Side-chain swaps in a minibinder against a mycobacterial MafI protein

The target was a MafI family immunity protein, or possibly one domain of it, from an unclassified Mycobacterium.

Target sequence: MSLLERLAEMLRLFEGRVPERDIAIAREFLDVGEYGVALEQLTYALTEYEAVPLRTSERAELLDLAHTMGIERSVEQIGDCPPYSDEQ

Starting binder sequence: MLSLDELAERYAEKRNVGAEGYRYVRAAAAVAKKAQKEKGLSLEEAREYLAERLSLYFGEDEEVVREFFA

Co-folded model of the target and the binder:
């Protein structure tokens, strides 16, 4: 899957779990090919208010995106999110 | 004839936004250029759109943003 498709999927998964305004802003960046800032906006929103719990698969994908794009701040923010209490 | 890119750069310099801020400013310029093309905006309308995006992204009043364009 392309970076565009991967980021679009992550934004869809976090709808309702991250404020709508942050999702909309990240989507605007995605629509103009600013994939790095789209990820930065999403990972900022994951920790700005209450840290959003992440499933193992969600954390792995976000970390891979952050490492692929070389965004250390996003790696740190992802690391600050607690695990999801539901297994899987 | 300041382009949207030049206005965004002025904002970034005068506000002294830092490295991460420069990335957001470039993204704002890209968003405004896309809107200009898709909606057929005049230069003045596109400038207002850019000010709105920067206001949203940086949490500043649009009037303050426009002052940095000067």

All structures and binding outcomes described here were computed rather than measured.

The first mutant was Ala27Phe/Val31Asn, in the binder's second helix. Ala27 had rested against target Phe29 and Glu34, and Val31 against target Glu28 and Val32. Predicted affinity fell sharply relative to the incumbent, which at this point was the starting design. The mutant could not be placed on the target reliably. Phenylalanine may have crowded a space suited to a methyl group, or asparagine may have been too polar a neighbor for target Val32.

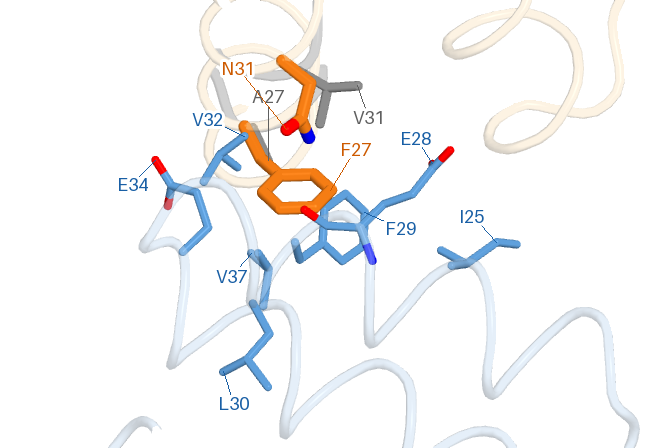
Ala27Phe/Val31Asn overlaid on the incumbent's pose near target Phe29, Val32 and Glu34, with old side chains gray, new ones orange and target residues blue. The close-ups each come from a single predicted structure, whose polar contacts are dashed; the discussion ignores those that don't recur across predictions.

Ala30Ser/Arg53Ala/Tyr57Asp involved the second and third helices. Ala30 had touched target Val32, Arg53 had formed a salt bridge with target Glu28, and Tyr57 had lain against target Ile25 and Phe29 while hydrogen bonding to Glu28. Computed binding was much weaker, and no dependable complex emerged. Removing both polar partners of Glu28 and introducing a negative charge nearby was a plausible cause.

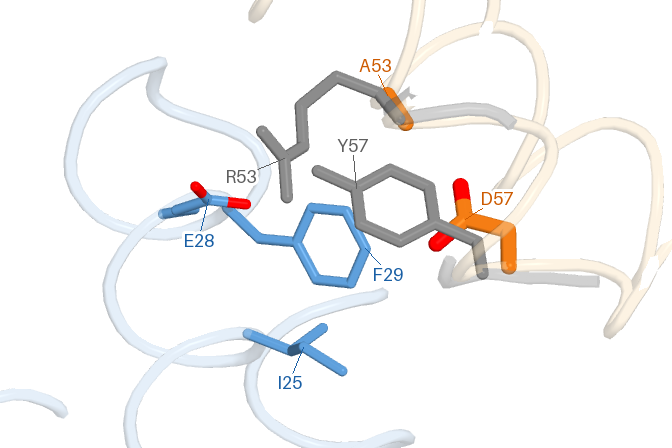
Tyr57Asp and Arg53Ala overlaid on the incumbent's pose beside target Ile25, Glu28 and Phe29.

Tyr24Ile/Val31Tyr replaced a second-helix ring that had contacted target Phe29 and Val37, along with the valine beside target Glu28 and Val32. Carrying these swaps, the binder was greatly impaired in modelled binding, and its position was uncertain. Tyrosine may have been too large for position 31, although its effect could not be separated from that of Ile24.

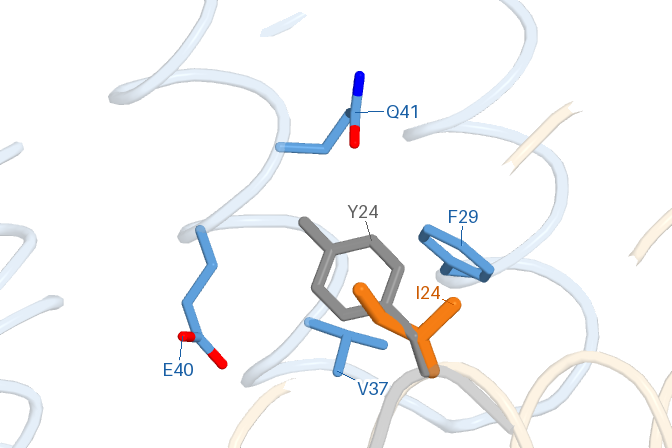
Tyr24Ile overlaid on the incumbent's pose near target Phe29 and Val37.

Arg23Phe/Arg53Ile exchanged two arginines for hydrophobic residues. Arg23, in the second helix, had paired with target Glu40, and Arg53 with target Glu28. The mutant was predicted to be a far worse binder than the incumbent and had no well-defined binding mode. Neither replacement could form a salt bridge, which probably left the two glutamates poorly compensated.

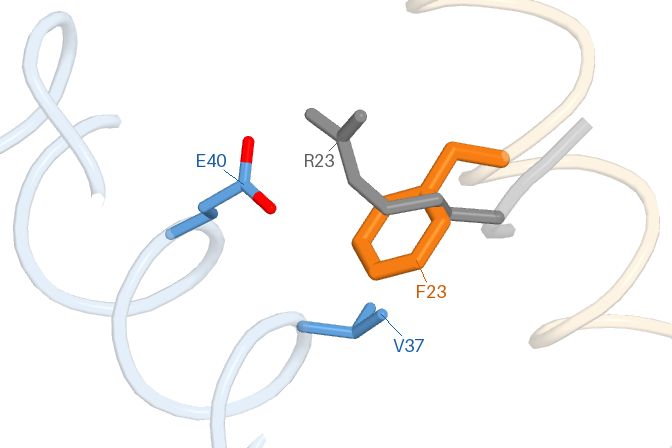
Arg23Phe beside target Val37 and Glu40.

Ala27Lys/Arg53His/Tyr57Lys altered the alanine against target Phe29 and Glu34 and both third-helix partners of target Glu28. This binder was expected to be much weaker than the incumbent, and no trustworthy pose was found. Positive charge might seem to suit an acidic surface, but lysine is far longer than alanine and lacks tyrosine's flat ring, while histidine is short and mostly uncharged.

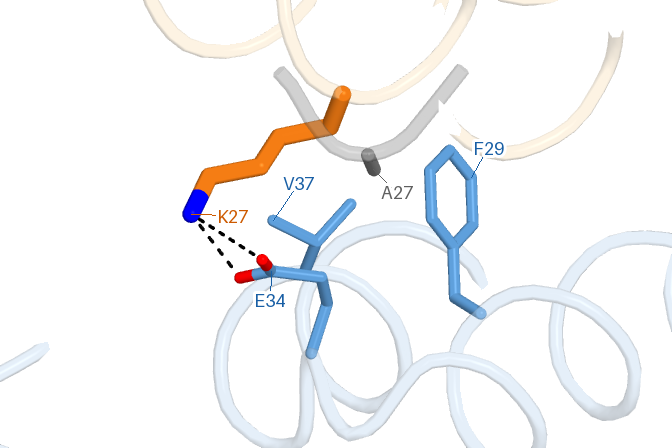
Ala27Lys near target Phe29, Glu34 and Val37.

Arg23Tyr/Ala27Leu/Val31Glu ran along one face of the second helix, where the old residues had met target Glu40, Phe29 and Val32, respectively. Its predicted effect on binding was strongly unfavorable, with no convincing placement. The lost salt bridge, the extra bulk at position 27 and a new carboxylate near target Glu28 could each have contributed.

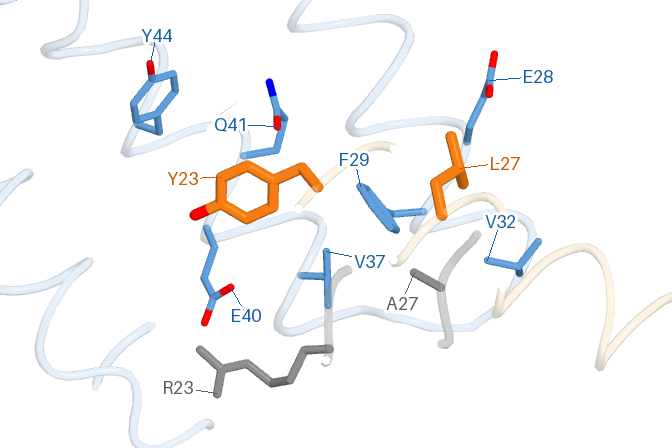
Ala27Leu and Arg23Tyr near target Phe29, Val37 and Glu40.

Tyr24Gln/Arg26Gln/Arg53Gln put glutamine at three sites. Tyr24 had contacted target Phe29 and Val37, Arg26 had only grazed target Glu34, and Arg53 had bridged to target Glu28. Predicted affinity dropped steeply, and the arrangement of the complex was unresolved. Glutamine can hydrogen bond, but it presumably replaced neither a nonpolar contact nor a charge pair.

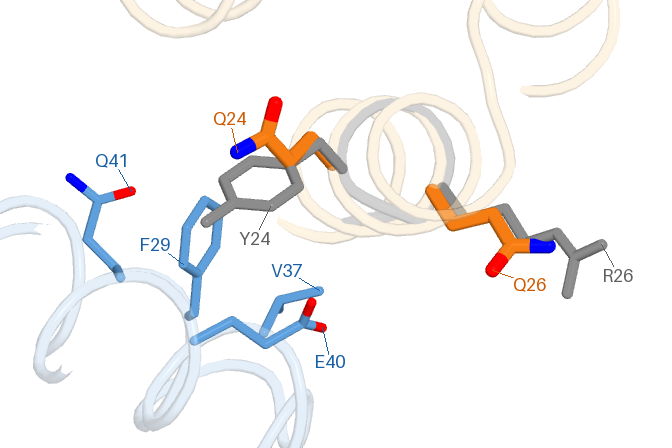
Tyr24Gln and Arg26Gln overlaid on the incumbent's pose, with target Phe29, Val37, Glu40 and Gln41.

Tyr24Trp/Ala30Gly enlarged the ring beside target Phe29 and Val37 and removed the methyl group against target Val32. Computed binding was weaker. Trp24 kept the old contacts and also reached target Glu40 and Gln41, while Gly30 scarcely met Val32. Elsewhere, binder Glu20 lost a salt bridge to target Arg73, and binder Tyr57 lost its contact with Ile25 and its hydrogen bond to Glu28. The larger ring may have gained its contacts at the expense of the fit elsewhere, and glycine may have loosened the helix.

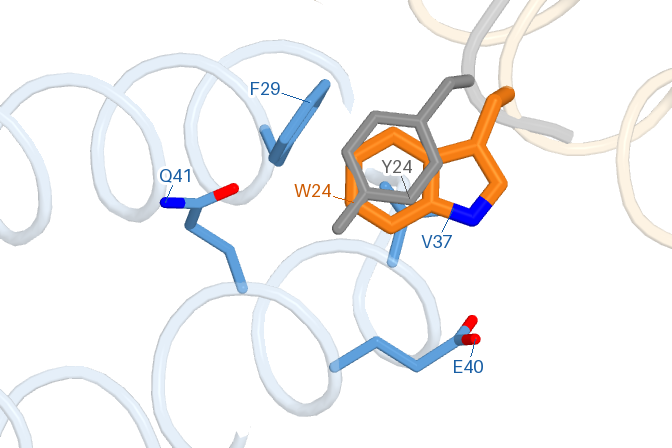
Tyr24Trp among target Phe29, Val37, Glu40 and Gln41.

Ala30Lys/Val65Thr combined a swap beside target Val32 with one in the fourth helix, where Val65 had made no persistent target contact. Carrying this pair, the binder was improved in predicted binding and became the incumbent. Lys30 retained the Val32 contact and formed a salt bridge with target Glu34, while Thr65 stayed clear of the target. Lysine's hydrocarbon stem and charged tip appeared to suit a valine neighboring a glutamate, although this swap was not tested alone.

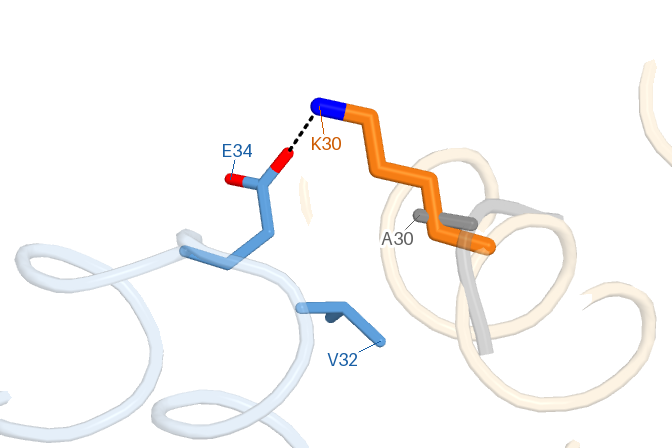
Ala30Lys beside target Val32 and Glu34.

Lys30Phe/Tyr49Ala replaced that lysine, which had engaged target Val32 and Glu34, and a third-helix tyrosine that had brushed target Glu28. The mutant was modelled as a far worse binder than the incumbent, without a reliable pose. Phenylalanine could not preserve the salt bridge, and losing the large Tyr49 side chain may also have disturbed the binder's own structure.

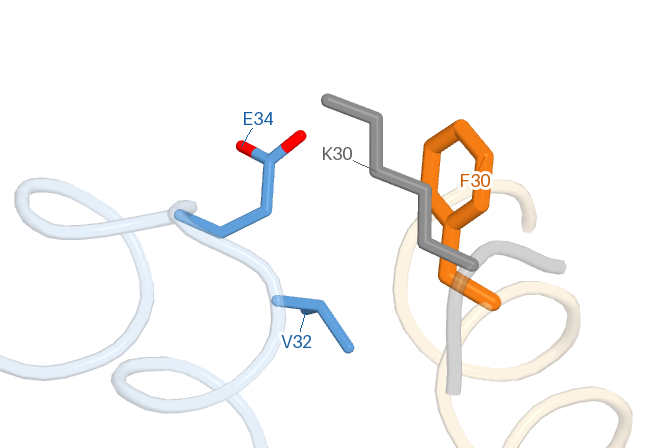
Lys30Phe beside target Val32 and Glu34.

Next came Glu20Phe/Tyr24Val/Arg53Lys. Glu20, in the second helix, had paired with target Arg73 but sat close to the like-charged target Glu40. Tyr24 had contacted target Phe29 and Val37, and Arg53 had paired with target Glu28. The binder was expected to be stronger, and all three swaps were carried forward. Phe20 lay against Glu40, Val24 made only light contact with Phe29 and Val37, and Lys53 preserved the salt bridge. Binder Lys34 lost a contact with target Asp31. Relief of repulsion at Glu40 may have outweighed the lost Arg73 pairing, but no swap could be credited individually. A ring at position 24 was evidently dispensable in this combination.

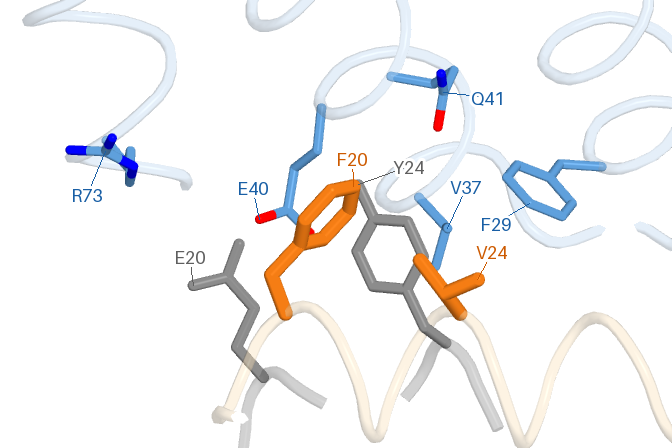
Tyr24Val and Glu20Phe near target Phe29, Val37, Glu40 and Arg73.

Ala27Leu/Leu56Arg/Tyr57Met changed the alanine against target Phe29 and Glu34 and two third-helix residues that had made backbone hydrogen bonds with target Arg21. Tyr57 had also engaged target Ile25, Glu28 and Phe29. The predicted effect was highly unfavorable, and no credible complex was obtained. Leucine may have crowded Phe29, arginine may have repelled Arg21, and methionine lacked the hydroxyl to donate a hydrogen bond to Glu28.

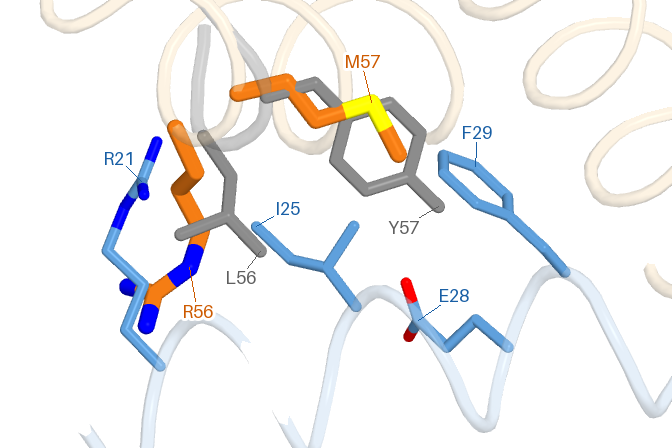
Tyr57Met and Leu56Arg overlaid on the incumbent's pose near target Arg21, Ile25, Glu28 and Phe29.

In Leu56Glu/Gly59Glu/Ala70Asn, the old Leu56 had made a backbone hydrogen bond with target Arg21, Gly59 in the following loop had grazed that arginine, and the terminal Ala70 had no lasting target contact. Predicted affinity rose, and this mutant became the incumbent. Glu59 lay against Arg21 and formed a salt bridge with it. Glu56 kept the backbone bond but brought a like charge close to target Glu28, and Asn70 remained off the interface. The new charge pair was the likeliest source of the gain, though the swaps were not separated.

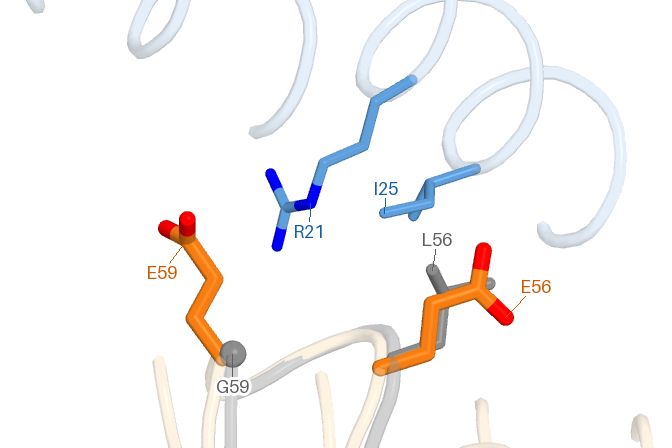
Leu56Glu and Gly59Glu near target Arg21 and Ile25.

Arg26Gly/Ser42Thr/Arg47Thr affected the second helix, a loop and the third helix, at residues with no consistent target contact in the incumbent. Computed binding was essentially unaltered, and the swaps were not retained. The new residues also stayed off the target, which probably explained the tolerance, although binder Arg23 lost a contact with target Val37.

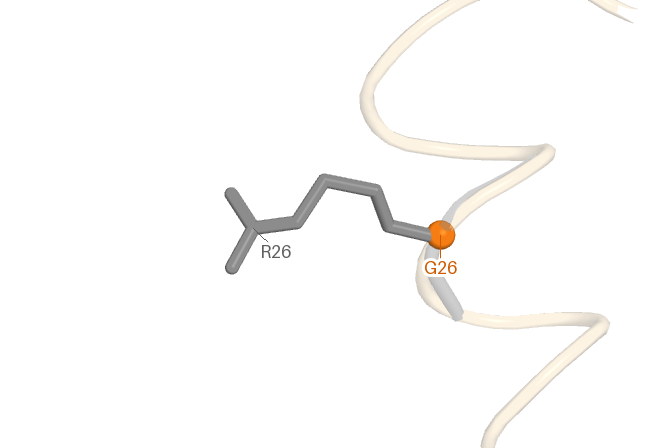
Arg26Gly, with no target residue near enough to be drawn.

Arg23Ala/Tyr57Gly truncated two side chains. Arg23 had touched target Val37 and paired with Glu40, while Tyr57 had engaged target Arg21, Ile25, Glu28 and Phe29. Carrying these swaps, the binder was severely impaired in predicted binding. Its pose shifted, leaving Ala23 in faint contact with target Glu34 and Val37, and Gly57 with target Phe29, Glu40 and Gln41. Binder Phe20 and Ala27 picked up Val37, and binder Arg26 paired with Glu34, but binder Glu56 and Glu59 lost their bonds to Arg21. One or both of the deleted side chains had apparently held the binder in register.

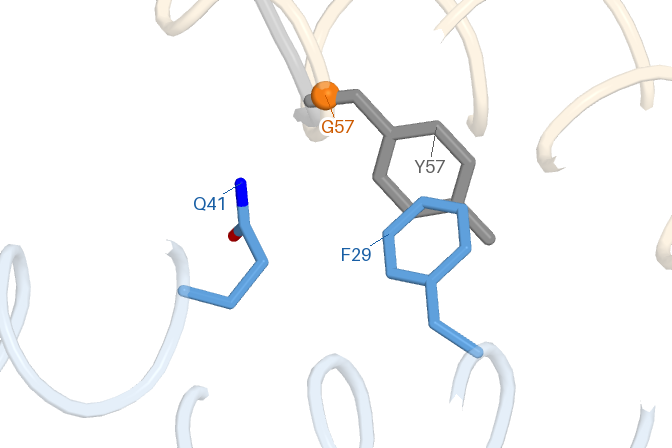
Tyr57Gly near target Phe29 and Gln41, with the old binder overlaid on the new pose.

Ala27Gly/Lys30Tyr replaced the alanine against target Phe29 and Glu34 and the lysine that had engaged target Val32 and Glu34. The mutant was predicted to be a far worse binder than the incumbent. Gly27 only skimmed Phe29, Val32 and Glu34. Tyr30 still contacted Val32 and Glu34 but made no salt bridge, and binder Arg26 paired with Glu34 instead. That substitute pairing apparently did not offset the looser fit at position 27, the loss of lysine, or both.

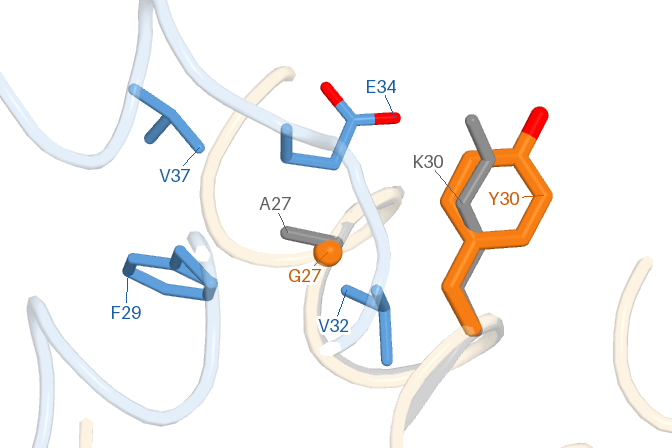
Ala27Gly/Lys30Tyr near target Phe29, Val32, Glu34 and Val37.

The best design overall was therefore Glu20Phe/Tyr24Val/Ala30Lys/Arg53Lys/Leu56Glu/Gly59Glu/Val65Thr/Ala70Asn. It was predicted to bind far better than the starting design, with a confidently modelled interface.

Final binder sequence: MLSLDELAERYAEKRNVGAFGYRVVRAAAKVAKKAQKEKGLSLEEAREYLAEKLSEYFEEDEEVTREFFN

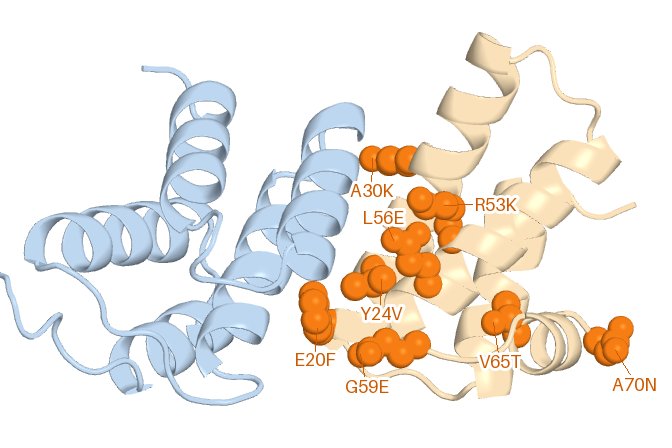
The final complex, with the target pale blue, the binder pale orange and side chains that differ from the start as orange spheres.

The predictions favored a binder that covered the target's nonpolar Ile25, Phe29, Val32 and Val37 closely and complemented the surrounding charges. At the center, this meant a small alanine at binder position 27, a compact valine at 31, and Tyr57, with a ring for Ile25 and Phe29 and a hydroxyl for Glu28. Around them, the favored design placed positive side chains at 23, 30 and 53, facing target Glu40, Glu34 and Glu28, and a negative one at 59, facing target Arg21. Phe20 lay against target Glu40 and Tyr44, and Lys34 against target Asp31 and Val32. Valine sufficed at 24, and positions 26, 42, 47, 65 and 70 appeared tolerant.

The predictions disfavored mutants that enlarged or removed the side chain at 27, replaced Val31 or Tyr57, put an aromatic ring at 30, or gave up the positive charge at 23 or 53. Because every mutant carried several swaps, these preferences remained inferences from recurring patterns.